The target was a LysR substrate-binding domain-containing protein from Pseudomonadota: MPRISTCNPCGCFCWPPSTKVWANTSAVVQFLPRDLAQFLSHNRQVRISLEEALSEATIDAVETGRADIGVFADNVPAPGLETFAYRTDQLVLLVPPDHPLAGLDTIAFVDTLDFDYVALNQGSSLLRRLTDAAHRASKVLNVRIQVSSFDGICRMIEAGLGIGVLPRAAVRPELLGAGLRAIELSDAWARRTLYLGVKSRGGLAPEALRLFEFLSGQPPVG

The starting design was a 64-residue minibinder: SKEFVEKLRKELDEAVDKAKAAFKAESKRLKDEGDEEALYDLNLAFNPINHAFSNTRVEIDALA

Modelled complex:
């Protein structure tokens, strides 16, 4: 039976409430599109509102009820939430084809820091991870250009404006075919976990709970 | 029994709340002292620990 909602006294039709998901750029670009497509193919009546935001804002949105489910970086703590591992990724260094580093298969991050970087905007958890790693090595990350997306990073690197770190899955295959090199970072922190967070599983509406269970792989709440 | 599961869940939640309060206090102390390196390490450790808390709650709920 289709569910019909009304939101005013005149009985006008209103759209059913959406399950609200907030997620950082890494989750939105790498994992959520395929996962949501698979989920929605078996849950046709569920509506999803997806907001891309920084990890801190995502956590706050879930804590305050503006979002049902959040996806955020492993280096941003969420003590007010129940949290579950979602996906892992591997960071790589992307360089143009004739770059001095292009012949390498692996590299330590510290050995890349003499070159100009293209990076995500200030406040991103990935940029913070890189700047923290540089600082721990008593070095400076020289960010020449900041952009708002992984595709933007790739475009700037392709134009010869620097090098950059991004998840391996975010590197489009055609860039590798064009001769750009994705070099694995050997650093332990370059393998990352993205986390799901909810205020509480018991407080989720049925549709949001089903999405959470699908994304997290958790058994139904009994 | 559901009564047993509720008691076990309550005991876990109380212990988890105490652990989270301790984490928050230490995080605040390190931030106030400006010890950025120790604060970074503490923050990175939190989500794996909280994940273990959350998974334990899932296991308790599965007994119901």
């Amino acid at each position: 039976m289709p569910r019909i909602s009304t939101c005013n006294p005149c009985g006008c039709f209103c759209w059913p409430p959406s399950t609200k998901v907030w997620a950082n750029t890494s989750a939105v670009v790498q994992f959520l599109p395929r996962d949501l497509a698979q989920f929605l193919s078996h849950n046709r009546q569920v509506r999803i509102s997806l907001e891309e935001a920084l990890s801190e804002a995502t956590i706050d949105a879930v804590e305050t009820g503006r979002a049902d489910i959040g996806v955020f970086a492993d280096n941003v703590p969420a003590p007010g939430l129940e949290t579950f591992a979602y996906r892992t990724d591997q960071l790589v260094l992307l360089v143009p084809p004739d770059h001095p580093l292009a012949g390498l298969d692996t590299i330590a991050f510290v050995d890349t820091l003499d070159f100009d970087y293209v990076a995500l905007n200030q406040g991103s958890s990935l940029l913070r991870r890189l700047t923290d790693a540089a600082h721990r090595a008593s070095k400076v990350l020289n960010v020449r250009i900041q952009v708002s997306s992984f595709d933007g990073i790739c475009r700037m690197i392709e134009a010869g404006l620097g090098i950059g770190v991004l998840p391996r899955a975010a590197v489009r295959p055609e860039l590798l075919g064009a001769g750009l090199r994705a070099i694995e970072l050997s650093d332990a922190w370059a393998r990352r976990t993205l986390y799901l967070g909810v205020k509480s599983r018991g407080g989720l509406a049925p549709e949001a709970l089903r999405l959470f269970e699908f994304l997290s792989g958790q058994p139904p709440v009994g | 029994s559901k009564e047993f599961v509720e008691k076990l869940r309550k005991e876990l939640d109380e212990a988890v709340d105490k652990a989270k309060a301790a984490f928050k206090a230490e995080s605040k102390r390190l931030k106030d002292e400006g010890d950025e390196e120790a604060l970074y390490d503490l923050n990175l450790a939190f989500n794996p620990i909280n994940h273990a808390f959350s998974n334990t709650r899932v296991e308790i709920d599965a007994l119901a």

The site centred on the target's loop from A73 to L81 and the strand from E82 to A85, with Y195 alongside. A helix bearing R128, D132, H135 and R136 formed one flank, and R201 and Q218 formed the other. The binder laid its second helix across this surface, while its first helix reached the loop's P77 and P79. Throughout, residues numbered up to 64 are the binder's, and all higher numbers are the target's.

All structures and binding outcomes here were computed, and none was measured. Each candidate was made from the best design so far, called the parent, and compared with it.

The first candidate was S54T/R57E. S54 had hydrogen-bonded to the target's T83 backbone and rested against F84, while R57 sat near the like-charged R201. With these swaps, predicted binding declined. The candidate could not be placed reliably on the target, so no contacts explained the loss.

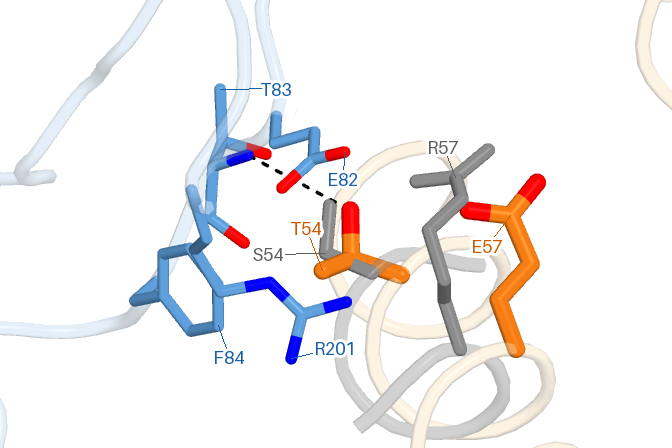
S54T/R57E beside target E82, T83, F84 and R201, with old side chains in gray, new ones in orange and target residues in blue. Here and below, any dashes link polar atoms that lie close in one sampled model; the text counts only contacts that most of the models share.

N43H/S54I changed an asparagine lying against P77, along with the same serine. The modelled variant was seemingly a far weaker binder. Its position was uncertain, but a branched isoleucine may have crowded the strand.

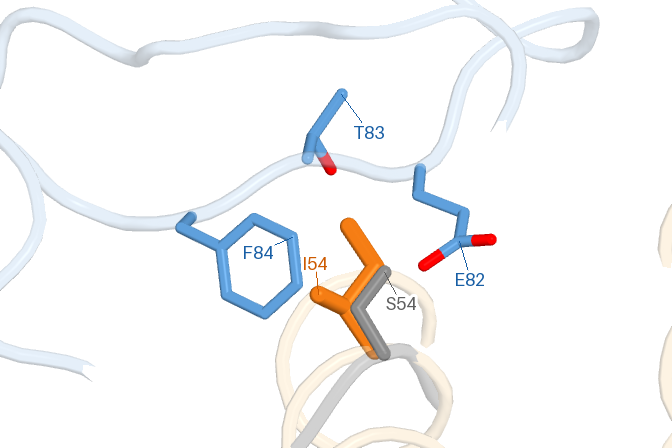
S54I, laid onto the parent's pose, near target E82, T83 and F84.

K24Y/N43Y replaced the first-helix lysine touching P79 and the second-helix asparagine touching P77. Following these swaps, the target was expected to be bound better, and the candidate became the parent. Each tyrosine kept its predecessor's proline partner. F23 also reached P79, although F46 left P77 and N47 lost its bond to A78. Aromatic rings stack well on proline, a plausible reason for the gain, though neither swap was tested alone.

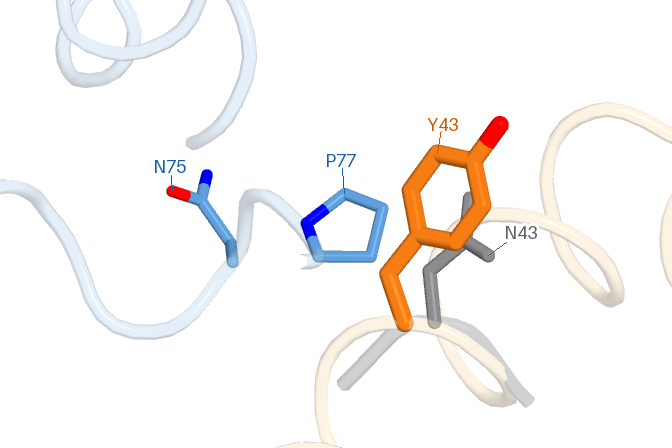
N43Y beside target N75 and P77.

D41Q/S54M altered an aspartate salt-bridged to R136 and the serine nestled against E82, T83 and F84. Introduced together, they severely impaired predicted binding. No dependable arrangement emerged, and either the lost charge or the added bulk could have been responsible.

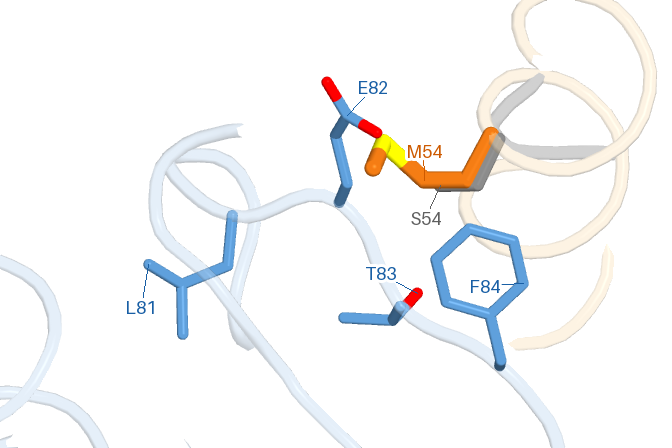
S54M, superimposed on the parent's pose, with target L81, E82, T83 and F84.

E37D shortened a glutamate that hydrogen-bonded to H135 and, through its backbone, to R136. The computed result was essentially no change, and the parent stayed. Aspartate made the same bonds, suggesting that the extra length was unnecessary.

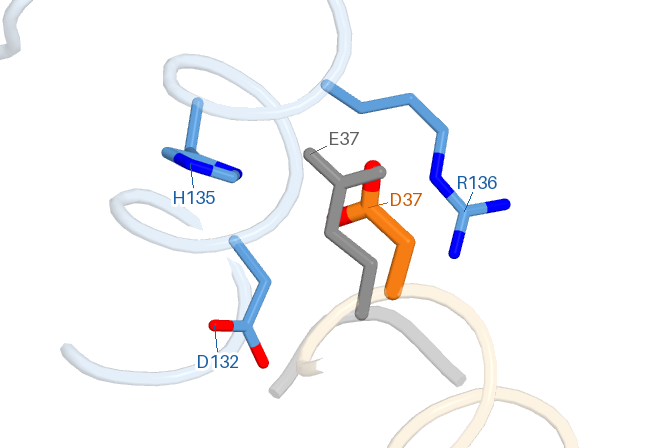
E37D near target D132, H135 and R136.

R57D/D61Y changed two residues that formed salt bridges in this parent, R57 with E82 and D61 with R201. When the pair was introduced, predicted binding fell sharply. The complex was too uncertain to read, but neither bridge could have survived, and D57 may have repelled E82.

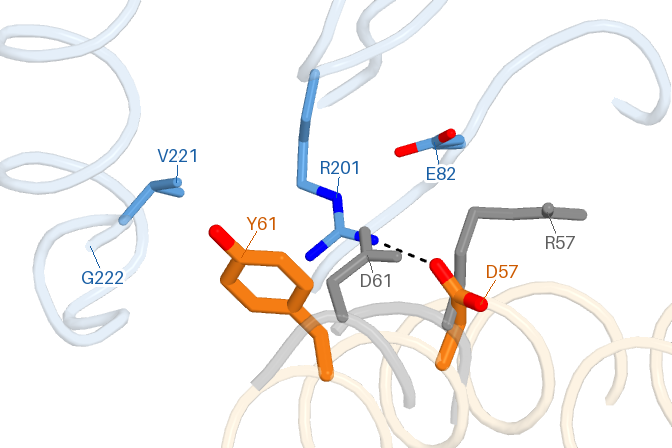
R57D/D61Y with target E82, R201, V221 and G222.

N47H/R57Y replaced that arginine and an asparagine that bonded to the backbones of D74 and V76 while touching Y195. In the model, this variant appeared a much weaker binder. It had no well-defined placement. Histidine may have fitted poorly where the amide met the loop, though removing the charge at 57 could also have mattered.

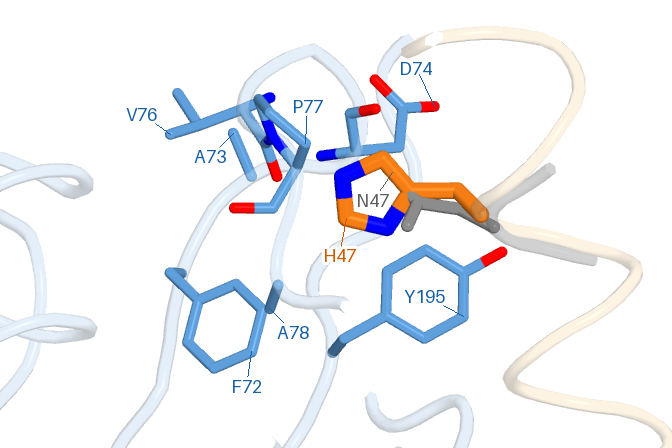
N47H among target F72, A73, D74, V76, P77, A78 and Y195.

E59A removed a second-helix glutamate with no lasting target contact. Afterwards, the target was expected to be bound about as well as by the parent, which was retained. Alanine made no steady contact either, consistent with a position outside the interface.

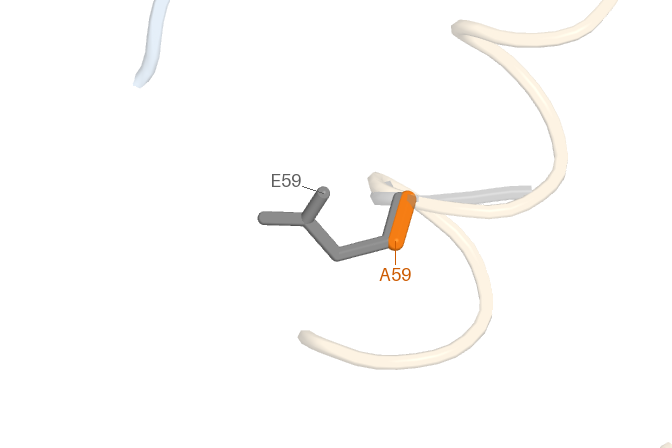
E59A, with no target residue close enough to be drawn.

Y43V/N55L exchanged the tyrosine on P77 and an asparagine that only grazed F84. These swaps had little effect on predicted binding and were not kept. V43 lay against N75, V76 and P77, and L55 against F84. Position 43 apparently could do without a ring, unless the leucine was offsetting a loss.

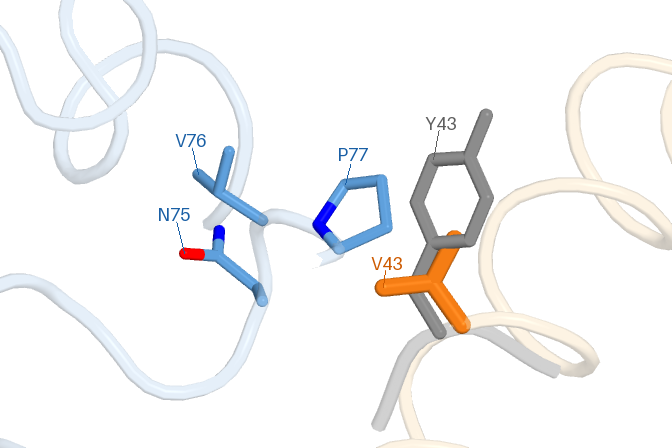
Y43V beside target N75, V76 and P77.

Y40T/N47Y changed the loop-binding asparagine and a tyrosine that hydrogen-bonded to N75 and touched R128 and D132. The prediction was a large regression from the parent. No trustworthy contacts were available, but both rings tried at 47 had now accompanied large losses, suggesting limited room there.

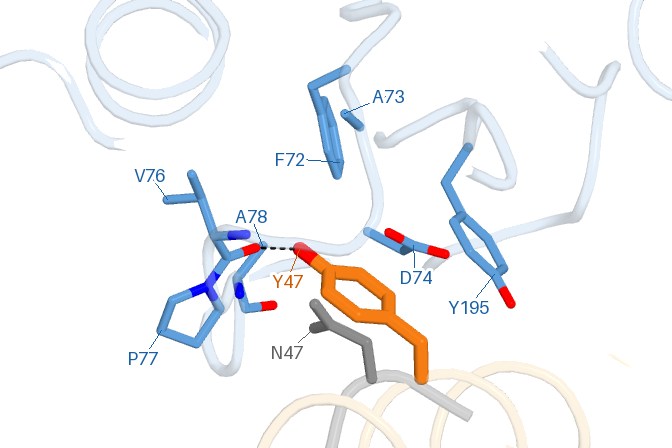
N47Y among target F72, A73, D74, V76, P77, A78 and Y195.

S54M, on its own, replaced the serine bonded to the T83 backbone. With this swap, modelled binding dropped steeply. The binder found no convincing position, probably because methionine needed more room and lacked the hydroxyl. This swap was thus sufficient to account for the D41Q/S54M result, leaving the effect of D41Q unknown.

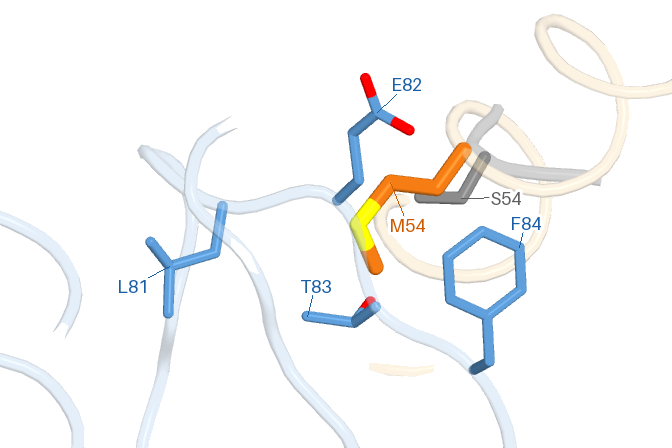
S54M, laid onto the parent's pose, against target L81, E82, T83 and F84.

Y43W/F46D altered the aromatic residues covering P77 and P79, respectively. As modelled, the variant seemed a far weaker binder. Its geometry was unresolved. A carboxylate would be a poor partner for the nonpolar proline ring, though tryptophan's size may also have contributed.

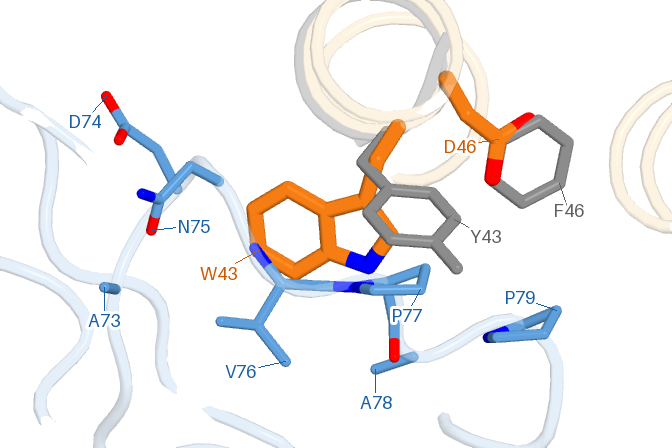
Y43W/F46D, superimposed on the parent's pose, along target residues A73 to P79.

E37D/Y40E changed the glutamate beside H135 and R136, and the tyrosine contacting N75, R128 and D132. Following these swaps, the target was predicted to be bound better, and both were carried forward. D37 preserved the earlier contacts. E40 kept the hydrogen bond to N75 and formed a salt bridge with R128, despite lying near the acidic D132, while Y43 gained contact with N75. Since E37D alone had been neutral, Y40E probably supplied the benefit, perhaps by suiting this arginine-rich flank.

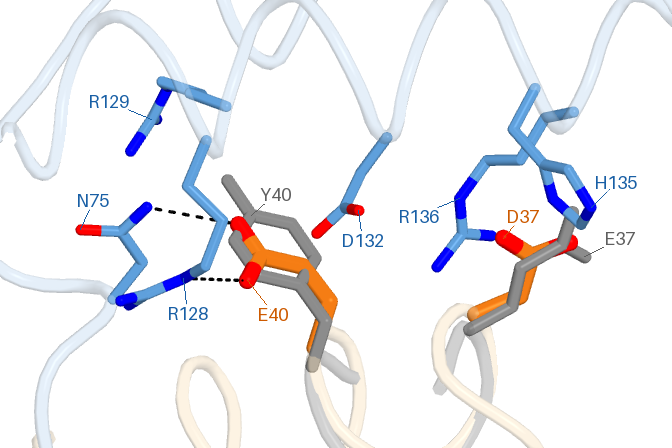
E37D/Y40E with target N75, R128, R129, D132, H135 and R136.

E40Y/D41W reverted the glutamate bridging to R128 and replaced the aspartate paired with R136. In this binder, the swaps greatly impaired computed binding. Y40 only brushed N75 and R136, W41 held no stable contact, and D37 lost both hydrogen bonds. The reversion alone would merely have recreated the E37D candidate, so losing D41's charge or adding tryptophan's bulk likely deepened the fall.

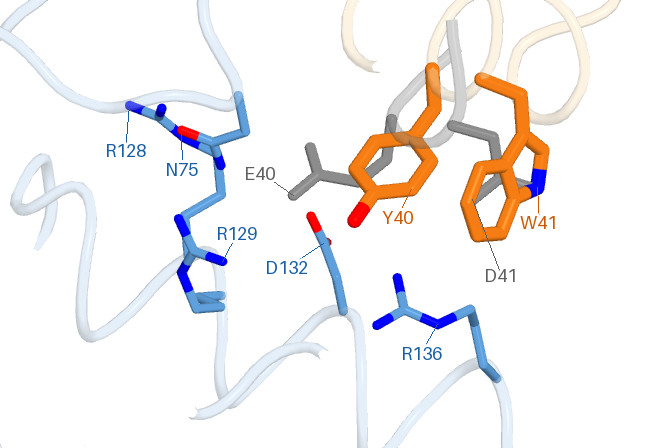
E40Y/D41W near target N75, R128, R129, D132 and R136.

L44R/H51N replaced a leucine against D74 and N75, and a histidine that touched F84, A85 and Y195 and bonded to the A85 backbone. The modelled outcome was a major step back from the parent. R44 gained a salt bridge with D74 but approached the positive R129. N51 lost A85, and D37 and E40 lost their hydrogen bonds. Repulsion and disturbance of that flank may have outweighed the new bridge.

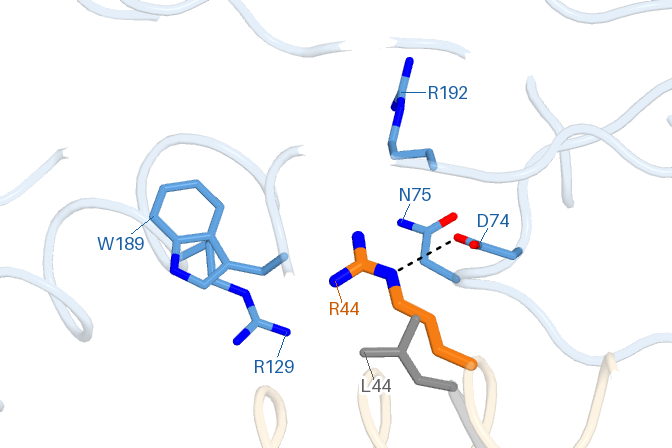
L44R with target D74, N75, R129, W189 and R192.

H51S put a small side chain in place of that histidine beside F84, A85 and Y195. When it was introduced, predicted binding improved, and the swap was kept. S51 bonded to the T83 backbone and still touched Y195, while N55 settled against F84. Serine may have let the helix fit the strand more comfortably. Neither the A85 bond nor the E40 bridge to R128 remained, so neither appeared essential.

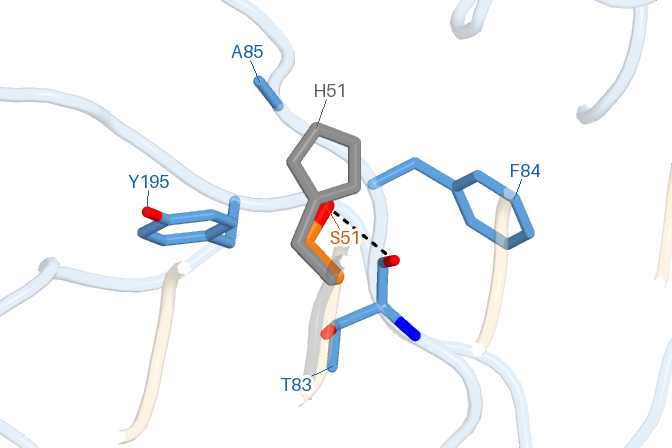
H51S beside target T83, F84, A85 and Y195.

The best design overall carried K24Y/E37D/Y40E/N43Y/H51S and was predicted to bind far better than the start, with a confidently modelled interface: SKEFVEKLRKELDEAVDKAKAAFYAESKRLKDEGDEDALEDLYLAFNPINSAFSNTRVEIDALA

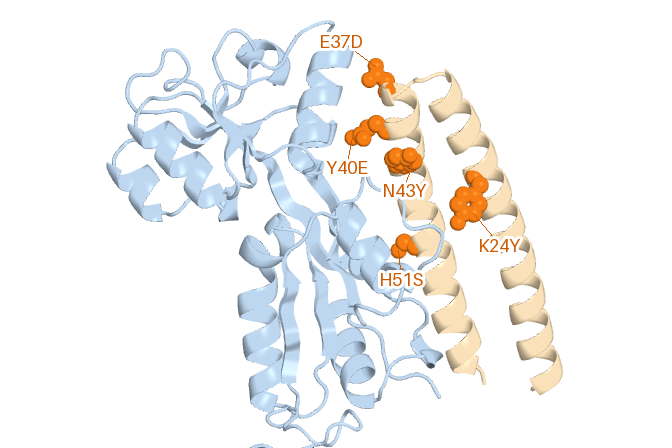
The whole final complex, with the target in pale blue, the binder in pale orange and side chains that differ from the start as orange spheres.

Taken together, the predictions favored nonpolar cover for the target's P77 and P79, supplied by binder F23, Y24, Y43 and F46, with L44 against D74 and N75. Along the target's exposed backbone, they favored compact hydrogen-bonding side chains: N47 and N50 at the loop, and S51 and S54 at the strand. On the flanks they favored acids, with D37, E40 and D41 facing the helix bearing R136, and D61 paired with R201.

The clearest thing to avoid was bulk at binder position 54. Rings at 47, aspartate at 46, arginine at 44 and removal of the acids at 41 or 61 also accompanied large predicted losses, although each was tried only alongside another swap.